# Reading an antibody interface, variant by variant

The starting design is an antibody Fv, made of VH and VL chains, that sits across strands and the C-terminal tail of its target. That target is an RNA-binding protein from an Eisenbacteria bacterium, or possibly one domain of it.

Target: MRLDLVLNHLCVFKTRSQAGKACDGGRVWVNGEAARASRPVHVGDVIRFRDSLARFEEEIEVLEVPSGPVPKSRAREMFRVLERRRIENPWDE

Starting design: VH: EVQLVESGGGLVQPGGSLRLSCAASGFTLSDYVMHWVRQATGKGLEWVSGITISGEIAYPDSVKGRFTISRENAKNSLYLQMNSLRAGDTAVYYCARQFNSGLPGRKRGDVWGQGTTVTVSS VL: DIQMTQSPSTLSASVGDRVTITCRASQSIDIYLAWYQQKPGKAPKLLIYKASNLESGVPSRFSGSGSGTEFTLTISSLQPDDFATYYCKQNYTPPTFGQGTKVEIK

Computed backbone of the complex, before any changes:
Amino acid sequence: MRLDLVLNHLCVFKTRSQAGKACDGGRVWVNGEAARASRPVHVGDVIRFRDSLARFEEEIEVLEVPSGPVPKSRAREMFRVLERRRIENPWDE
Amino acid sequence: EVQLVESGGGLVQPGGSLRLSCAASGFTLSDYVMHWVRQATGKGLEWVSGITISGEIAYPDSVKGRFTISRENAKNSLYLQMNSLRAGDTAVYYCARQFNSGLPGRKRGDVWGQGTTVTVSS
Amino acid sequence: DIQMTQSPSTLSASVGDRVTITCRASQSIDIYLAWYQQKPGKAPKLLIYKASNLESGVPSRFSGSGSGTEFTLTISSLQPDDFATYYCKQNYTPPTFGQGTKVEIK
Repeated sequence: MRLDLVLNHLCVFKTRSQAGKACDGGRVWVNGEAARASRPVHVGDVIRFRDSLARFEEEIEVLEVPSGPVPKSRAREMFRVLERRRIENPWDE
Repeated sequence: EVQLVESGGGLVQPGGSLRLSCAASGFTLSDYVMHWVRQATGKGLEWVSGITISGEIAYPDSVKGRFTISRENAKNSLYLQMNSLRAGDTAVYYCARQFNSGLPGRKRGDVWGQGTTVTVSS
Repeated sequence: DIQMTQSPSTLSASVGDRVTITCRASQSIDIYLAWYQQKPGKAPKLLIYKASNLESGVPSRFSGSGSGTEFTLTISSLQPDDFATYYCKQNYTPPTFGQGTKVEIK
């Protein structure tokens, strides 16, 4: 399933459009490499992403790939948070 | 093994355009804050553009509207499109990688290229 | 725009001297200041990040201090390799450099 859809179904991004813009803007990495919105996602993939408005970076491991929309409580079981950090100053990282 | 290599400098008339390229090797360019910094002969350093890890872009007033920074993740490259060039844009242009955080999985420390020379002259 | 003003612009010193360079910001930049060394024909080299943190491989005779609007780079005992131009750069907002301080042999 496409990265932008998976990110939306896992409730990482509120909309697929937001997930797609994040990918196009170079704010999503899969297994250490910047990833396109169309990249297939597999169990065990490590996804790192940034939210510039909320000023955080998060890294997750995919435990299950959703086949469609799921409730937020179910989505939380489908990935594991490896790390989450605040971006205190984007110009001095 | 970590390296930045600038290219695309040259001689151009006032009002002309150039595109500078910066090829990164040994690291993923989008993991770092990236900058273009210029220096005219015998003068100080001047920051002319930057892109944050999250993709935020900024310019000083001296180049705003004329210069455009971009990055191309597939080629691990940073670019500076320079339009409406003036004599005052004559300088050596450096590409620089910044990382001050010390976070796991990324190499801390500055990396600078060798610079590429832009000369704007009639 | 945050303006960075270095003083002095030029400094003459002998090997073994204690050298102090100051950098003033036009508004508070918290601790988001870096110091660079540059020798003729070379790219700048980072010495200090976030006001007081020594970059890996930089000799311990270099130190940085300050916060807010006033910052200092100190070389405790000047060595022959330290004759160079020094720049501060604020990273609180999109960066700006100071005008530089040239340290010359005398």

All structures and binding effects here come from prediction, not measurement. Numbering runs sequentially along each chain. Antibody residues are marked VH or VL, and unmarked residues belong to the target.

In the tail, Trp91 nestles among VH Val33, VH His35, VH Thr52, VH Ala58, VL Pro94 and VL Pro95, while Asp92 meets both chains. On the strands, VH Asp31 forms a hydrogen bond to Trp29 and a salt bridge with Arg48.

## 1. VL Lys50 and VL Pro95

How do asparagine in place of VL Lys50 and isoleucine in place of VL Pro95 alter the interaction?

Prediction: It is greatly diminished, so the starting design stays.

The lysine lies against Asp92 and the proline against Trp91. The variant has no reliable modelled pose, and either mutation could be responsible.

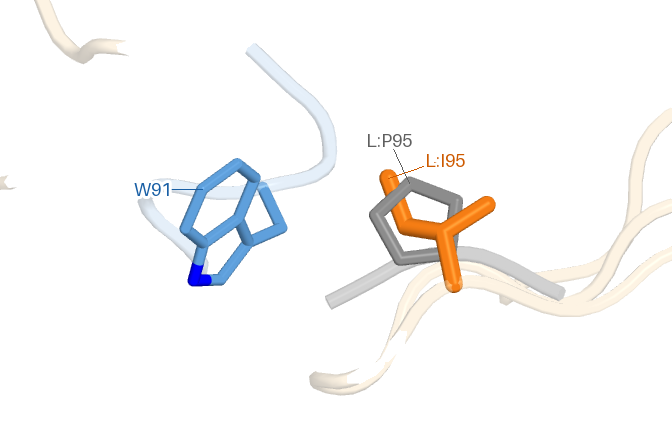
Isoleucine (orange) in place of VL Pro95 (gray) near target Trp91 (blue), overlaid on the earlier pose. Dashes in these pictures mark polar contacts in a single prediction; the text counts only contacts that most of the models share.

## 2. VH Thr28 and VL Tyr32

Would glutamine in place of VH Thr28 and serine in place of VL Tyr32 tighten or loosen the grip?

Prediction: Tighten it. Both mutations carry forward.

Threonine only grazes Gly32, whereas the longer glutamine hydrogen-bonds to the backbones of Gly32 and Ala34 and rests on Glu33. Serine gives up tyrosine's contact with Asn89 but adds a hydrogen bond to Asp92. Either set of new bonds could explain the gain.

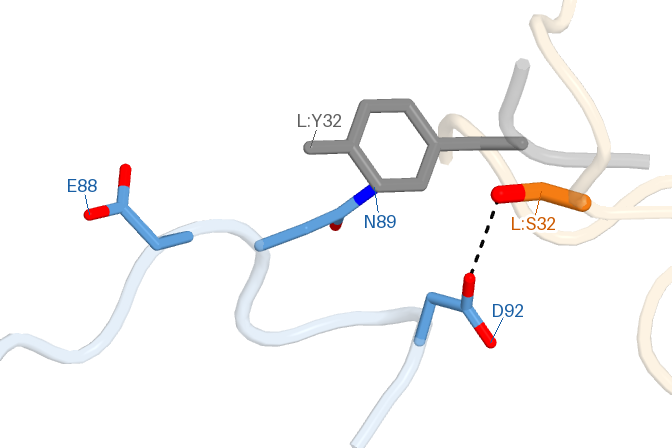
Serine in place of VL Tyr32, with target Glu88, Asn89 and Asp92.

## 3. VH Val33

Would glutamine in place of VH Val33 make the antibody bind differently from the best design so far?

Prediction: Yes, far more weakly. Valine stays.

Valine presses against Trp91, and with glutamine no dependable pose emerges. A longer, polar side chain probably suits this aromatic neighbour poorly.

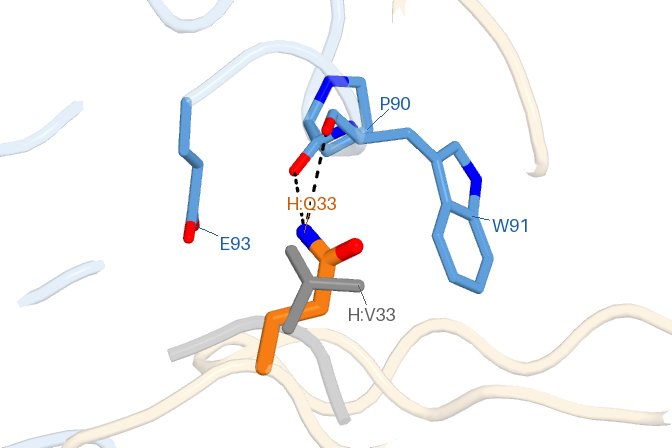
Glutamine in place of VH Val33, with target Pro90, Trp91 and Glu93.

## 4. VH Glu56

What does tyrosine in place of VH Glu56 do to the interaction?

Prediction: It weakens sharply, and glutamate is kept.

Glutamate rests on Pro90. Added bulk or lost charge may matter, but the variant's placement is too uncertain to tell.

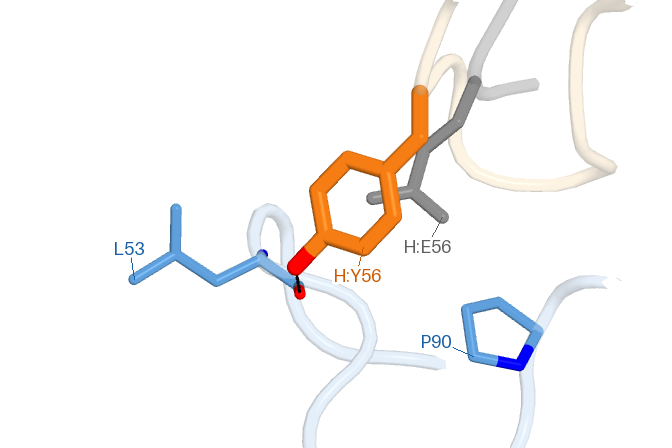
Tyrosine in place of VH Glu56, with target Leu53 and Pro90.

## 5. VH Ser30 and VH Leu103

Would valine in place of VH Ser30 and phenylalanine in place of VH Leu103 tighten or loosen the hold?

Prediction: Loosen it. Neither is kept.

Valine settles against Gly26, which serine only brushes. Phenylalanine retains leucine's contact with Arg85 but trades Glu93 for Glu57. Meanwhile, VH Gln28 loses its bonds to the target backbone, which may outweigh gains along the tail.

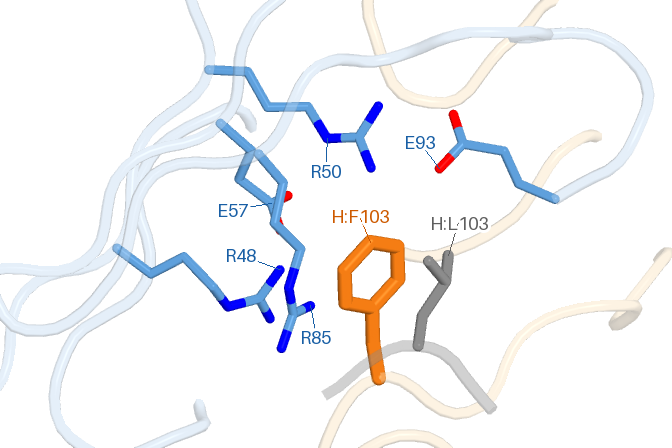
Phenylalanine in place of VH Leu103, with target Arg48, Arg50, Glu57, Arg85 and Glu93.

## 6. VH Arg106

Would alanine in place of VH Arg106 change how strongly the antibody binds?

Prediction: Yes, it binds more weakly. Arginine stays.

This arginine sits near the like charges of Arg48, Arg50 and Arg85, but also forms a salt bridge with Glu57. Alanine makes no lasting contact, the pose shifts, and VH Gln28 loses its hydrogen bonds. Relieving repulsion apparently does not repay those losses.

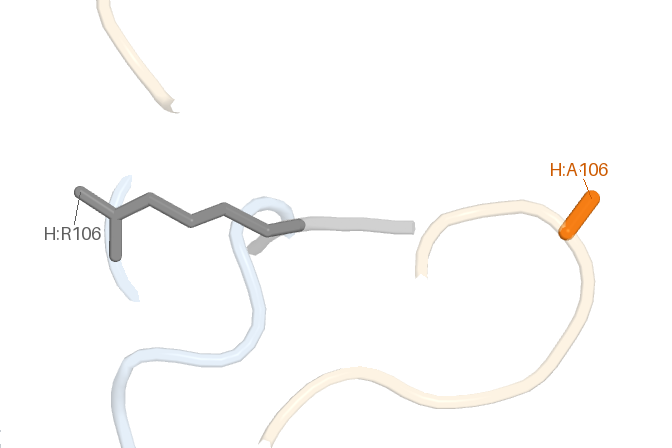
Alanine in place of VH Arg106, with the earlier antibody overlaid on the new pose and no target residue near enough to draw.

## 7. VL Ser32

How does glycine in place of VL Ser32 alter the interaction?

Prediction: It is much diminished, so serine remains.

Glycine lacks the hydroxyl that bonds to Asp92 and makes the backbone more flexible. Either could hurt, though there is no trustworthy pose to inspect.

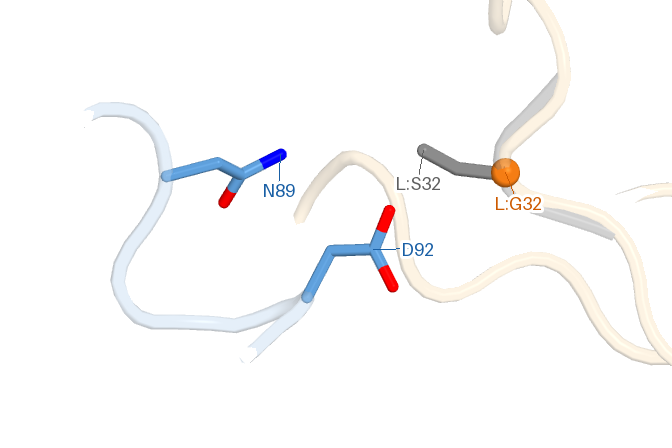
Glycine in place of VL Ser32, overlaid on the earlier pose, with target Asn89 and Asp92.

## 8. VH Gly102

Would arginine in place of VH Gly102 tighten or loosen the grip?

Prediction: Tighten it. Arginine joins the best design so far.

Glycine has no stable contact, while arginine lies against Arg85, which VH Leu103 now releases. Arginines can stack their flat ends despite sharing a charge, so packing may outweigh repulsion here.

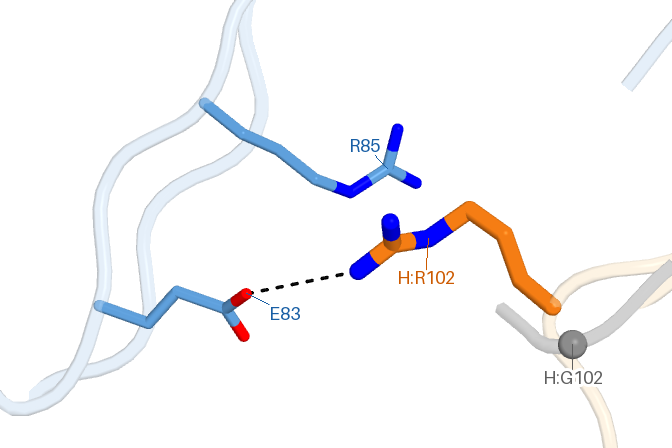
Arginine in place of VH Gly102, with target Glu83 and Arg85.

## 9. VH Val33

Would isoleucine in place of VH Val33 make any difference to binding?

Prediction: Essentially none. Valine is retained.

Both side chains touch Trp91. Set beside the glutamine variant, this suggests the site favors a branched hydrophobic residue and tolerates an extra carbon.

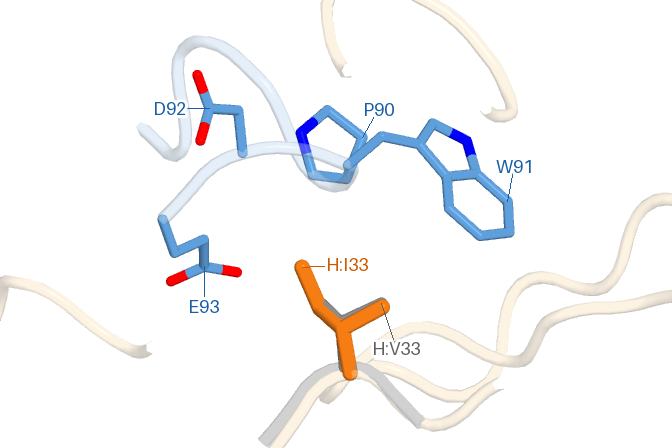
Isoleucine in place of VH Val33, with target Pro90, Trp91, Asp92 and Glu93.

## 10. VH Ser54 and VL Tyr92

How do alanine in place of VH Ser54 and arginine in place of VL Tyr92 affect the interaction?

Prediction: It is greatly weakened. Both are dropped.

Alanine cannot make serine's side-chain hydrogen bond to Arg50 and contacts Arg27 instead. Tyrosine's backbone bonds to Asn89, which arginine scarcely reaches. VH Gln28 also loses its bonds, so the damage may have several sources.

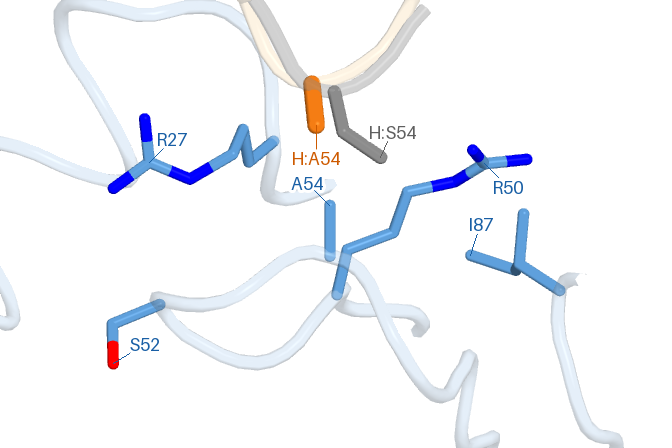
Alanine in place of VH Ser54, with target Arg27, Arg50, Ser52, Ala54 and Ile87.

## 11. VH Arg102

Would lysine in place of VH Arg102 tighten or loosen the hold?

Prediction: Loosen it greatly. Arginine stays.

Lysine preserves the charge, yet yields no convincing pose. With glycine also inferior, the contact with Arg85 plausibly depends on arginine's flat guanidinium group.

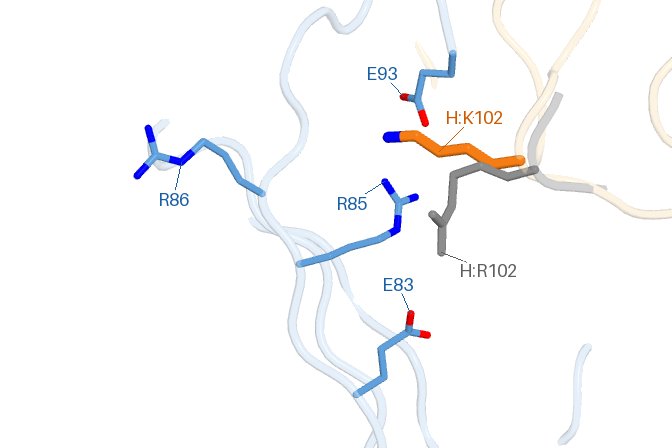
Lysine in place of VH Arg102, overlaid on the earlier pose, with target Glu83, Arg85, Arg86 and Glu93.

## 12. VH Ile53 and VL Ser32

Would phenylalanine in place of VH Ile53 and glycine in place of VL Ser32 change binding?

Prediction: Yes, it becomes far weaker. Neither carries forward.

Isoleucine fits against Trp29 and Arg50, whereas phenylalanine, in a shifted pose, merely skims Ala54 and Pro90. Glycine loses serine's bond to Asp92. Because glycine alone is already damaging in variant 7, phenylalanine's share is unknown.

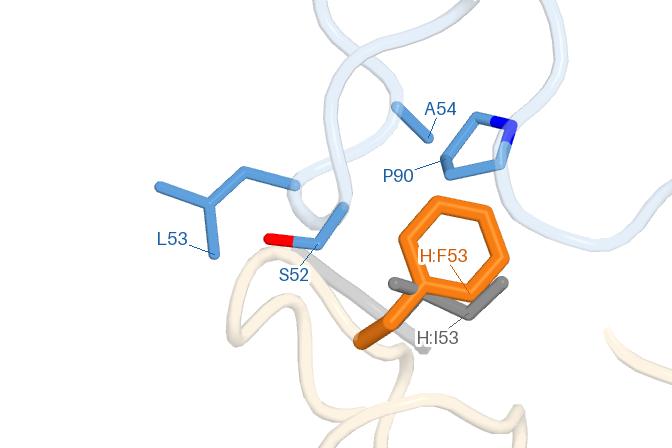
Phenylalanine in place of VH Ile53, with target Ser52, Leu53, Ala54 and Pro90 and the earlier antibody overlaid on the new pose.

## 13. VH Ile51 and VH Ser101

How do lysine in place of VH Ile51 and arginine in place of VH Ser101 alter the interaction?

Prediction: They leave it about the same and are not adopted.

Lysine, like isoleucine, hardly meets Trp91. Arginine exchanges serine's side-chain hydrogen bond to Glu93 for packing, but the backbone-to-backbone bond survives, perhaps explaining the tolerance.

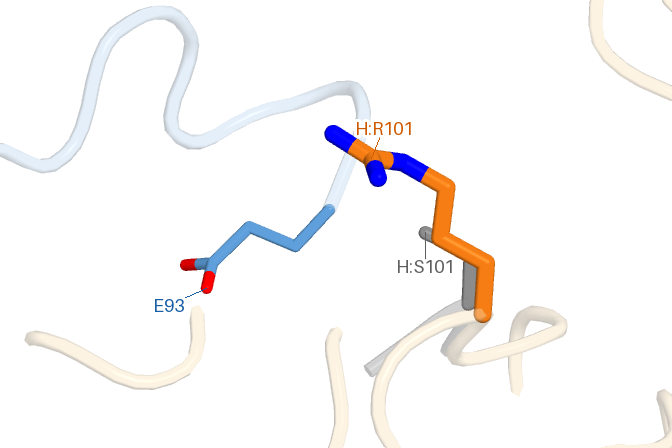
Arginine in place of VH Ser101, with target Glu93.

## 14. VH Ser30

Would asparagine in place of VH Ser30 tighten or loosen the grip?

Prediction: Tighten it. Asparagine carries forward.

Serine touches Gly26 and hydrogen-bonds to Trp29. Asparagine lies against both and bonds to the Gly26 backbone, while the framework residue VH Asn73 gains a bond to the Asp24 backbone. The longer amide seems well suited to reaching this loop's main chain.

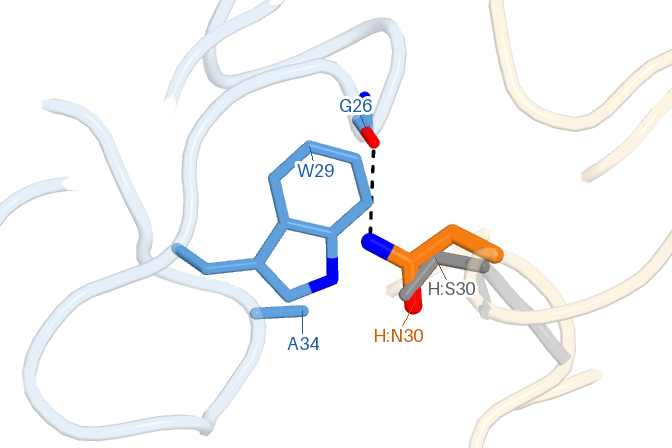
Asparagine in place of VH Ser30, with target Gly26, Trp29 and Ala34.

## 15. VL Pro94

Would phenylalanine in place of VL Pro94 make the antibody bind any differently?

Prediction: Yes, much more weakly. Proline stays.

Proline lines the pocket around Trp91. A large ring might crowd that pocket or reshape the loop, but the variant cannot be placed reliably.

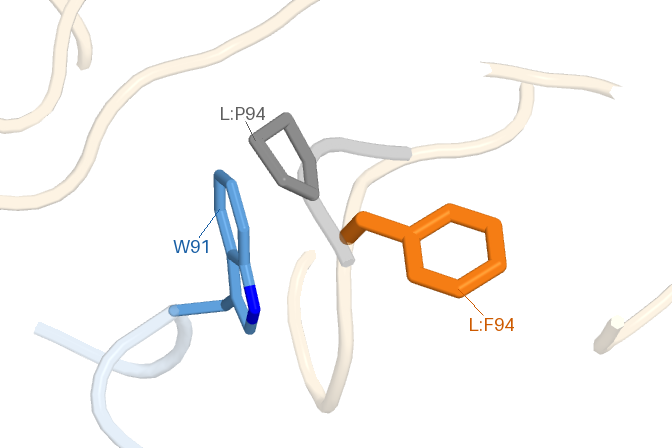
Phenylalanine in place of VL Pro94, with target Trp91.

## 16. VH Ile51 and VH Phe99

What do leucine in place of VH Ile51 and valine in place of VH Phe99 do to the interaction?

Prediction: It is essentially unaltered. Neither is kept.

Before and after, these positions only brush Trp91 and Glu93, respectively, so they probably contribute little directly.

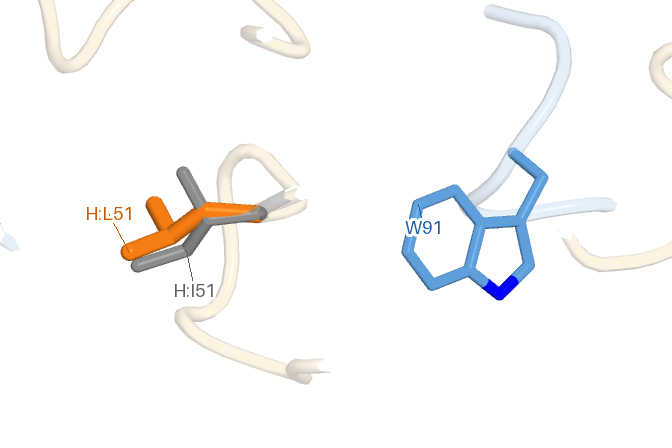
Leucine in place of VH Ile51, with target Trp91.

## What the predictions favor

The best design overall carries VH Gln28, VH Asn30, VH Arg102 and VL Ser32, and is predicted to bind far better than the start.

Final design: VH: EVQLVESGGGLVQPGGSLRLSCAASGFQLNDYVMHWVRQATGKGLEWVSGITISGEIAYPDSVKGRFTISRENAKNSLYLQMNSLRAGDTAVYYCARQFNSRLPGRKRGDVWGQGTTVTVSS VL: DIQMTQSPSTLSASVGDRVTITCRASQSIDISLAWYQQKPGKAPKLLIYKASNLESGVPSRFSGSGSGTEFTLTISSLQPDDFATYYCKQNYTPPTFGQGTKVEIK

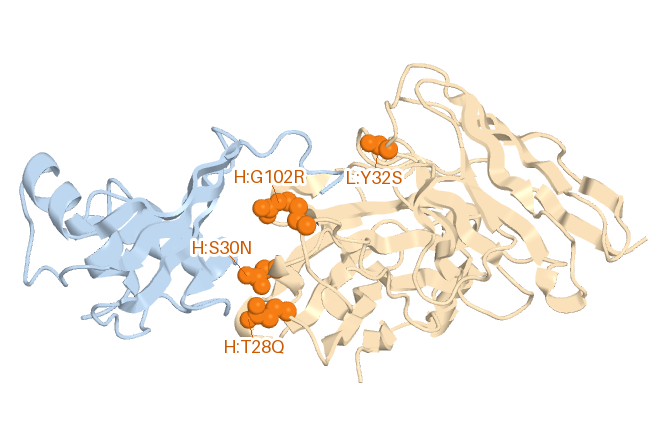
The final complex, with the target pale blue, the antibody pale orange and side chains that differ from the start as orange spheres.

The predictions favor a snug pocket for Trp91, with valine or isoleucine at VH position 33 and the prolines at VL positions 94 and 95 retained. Along the rest of the tail, they favor a small hydroxyl at VL position 32 for Asp92, VH Glu56 beside Pro90, and backbone pairing between VH position 101 and Glu93.

Elsewhere, they favor arginine at VH position 102 against Arg85, and amides that reach the target's loop backbone from VH position 30 and possibly VH position 28, which is never changed alone. VH Asp31, VH Ile53 and VH Ser54 supply the modelled charged, hydrophobic and hydrogen-bonding contacts with the strands.

The predictions discourage polar or bulky replacements in the Trp91 pocket, glycine opposite Asp92, and choices made on charge alone: lysine does not stand in for VH Arg102, and an arginine near like charges can still be worth keeping.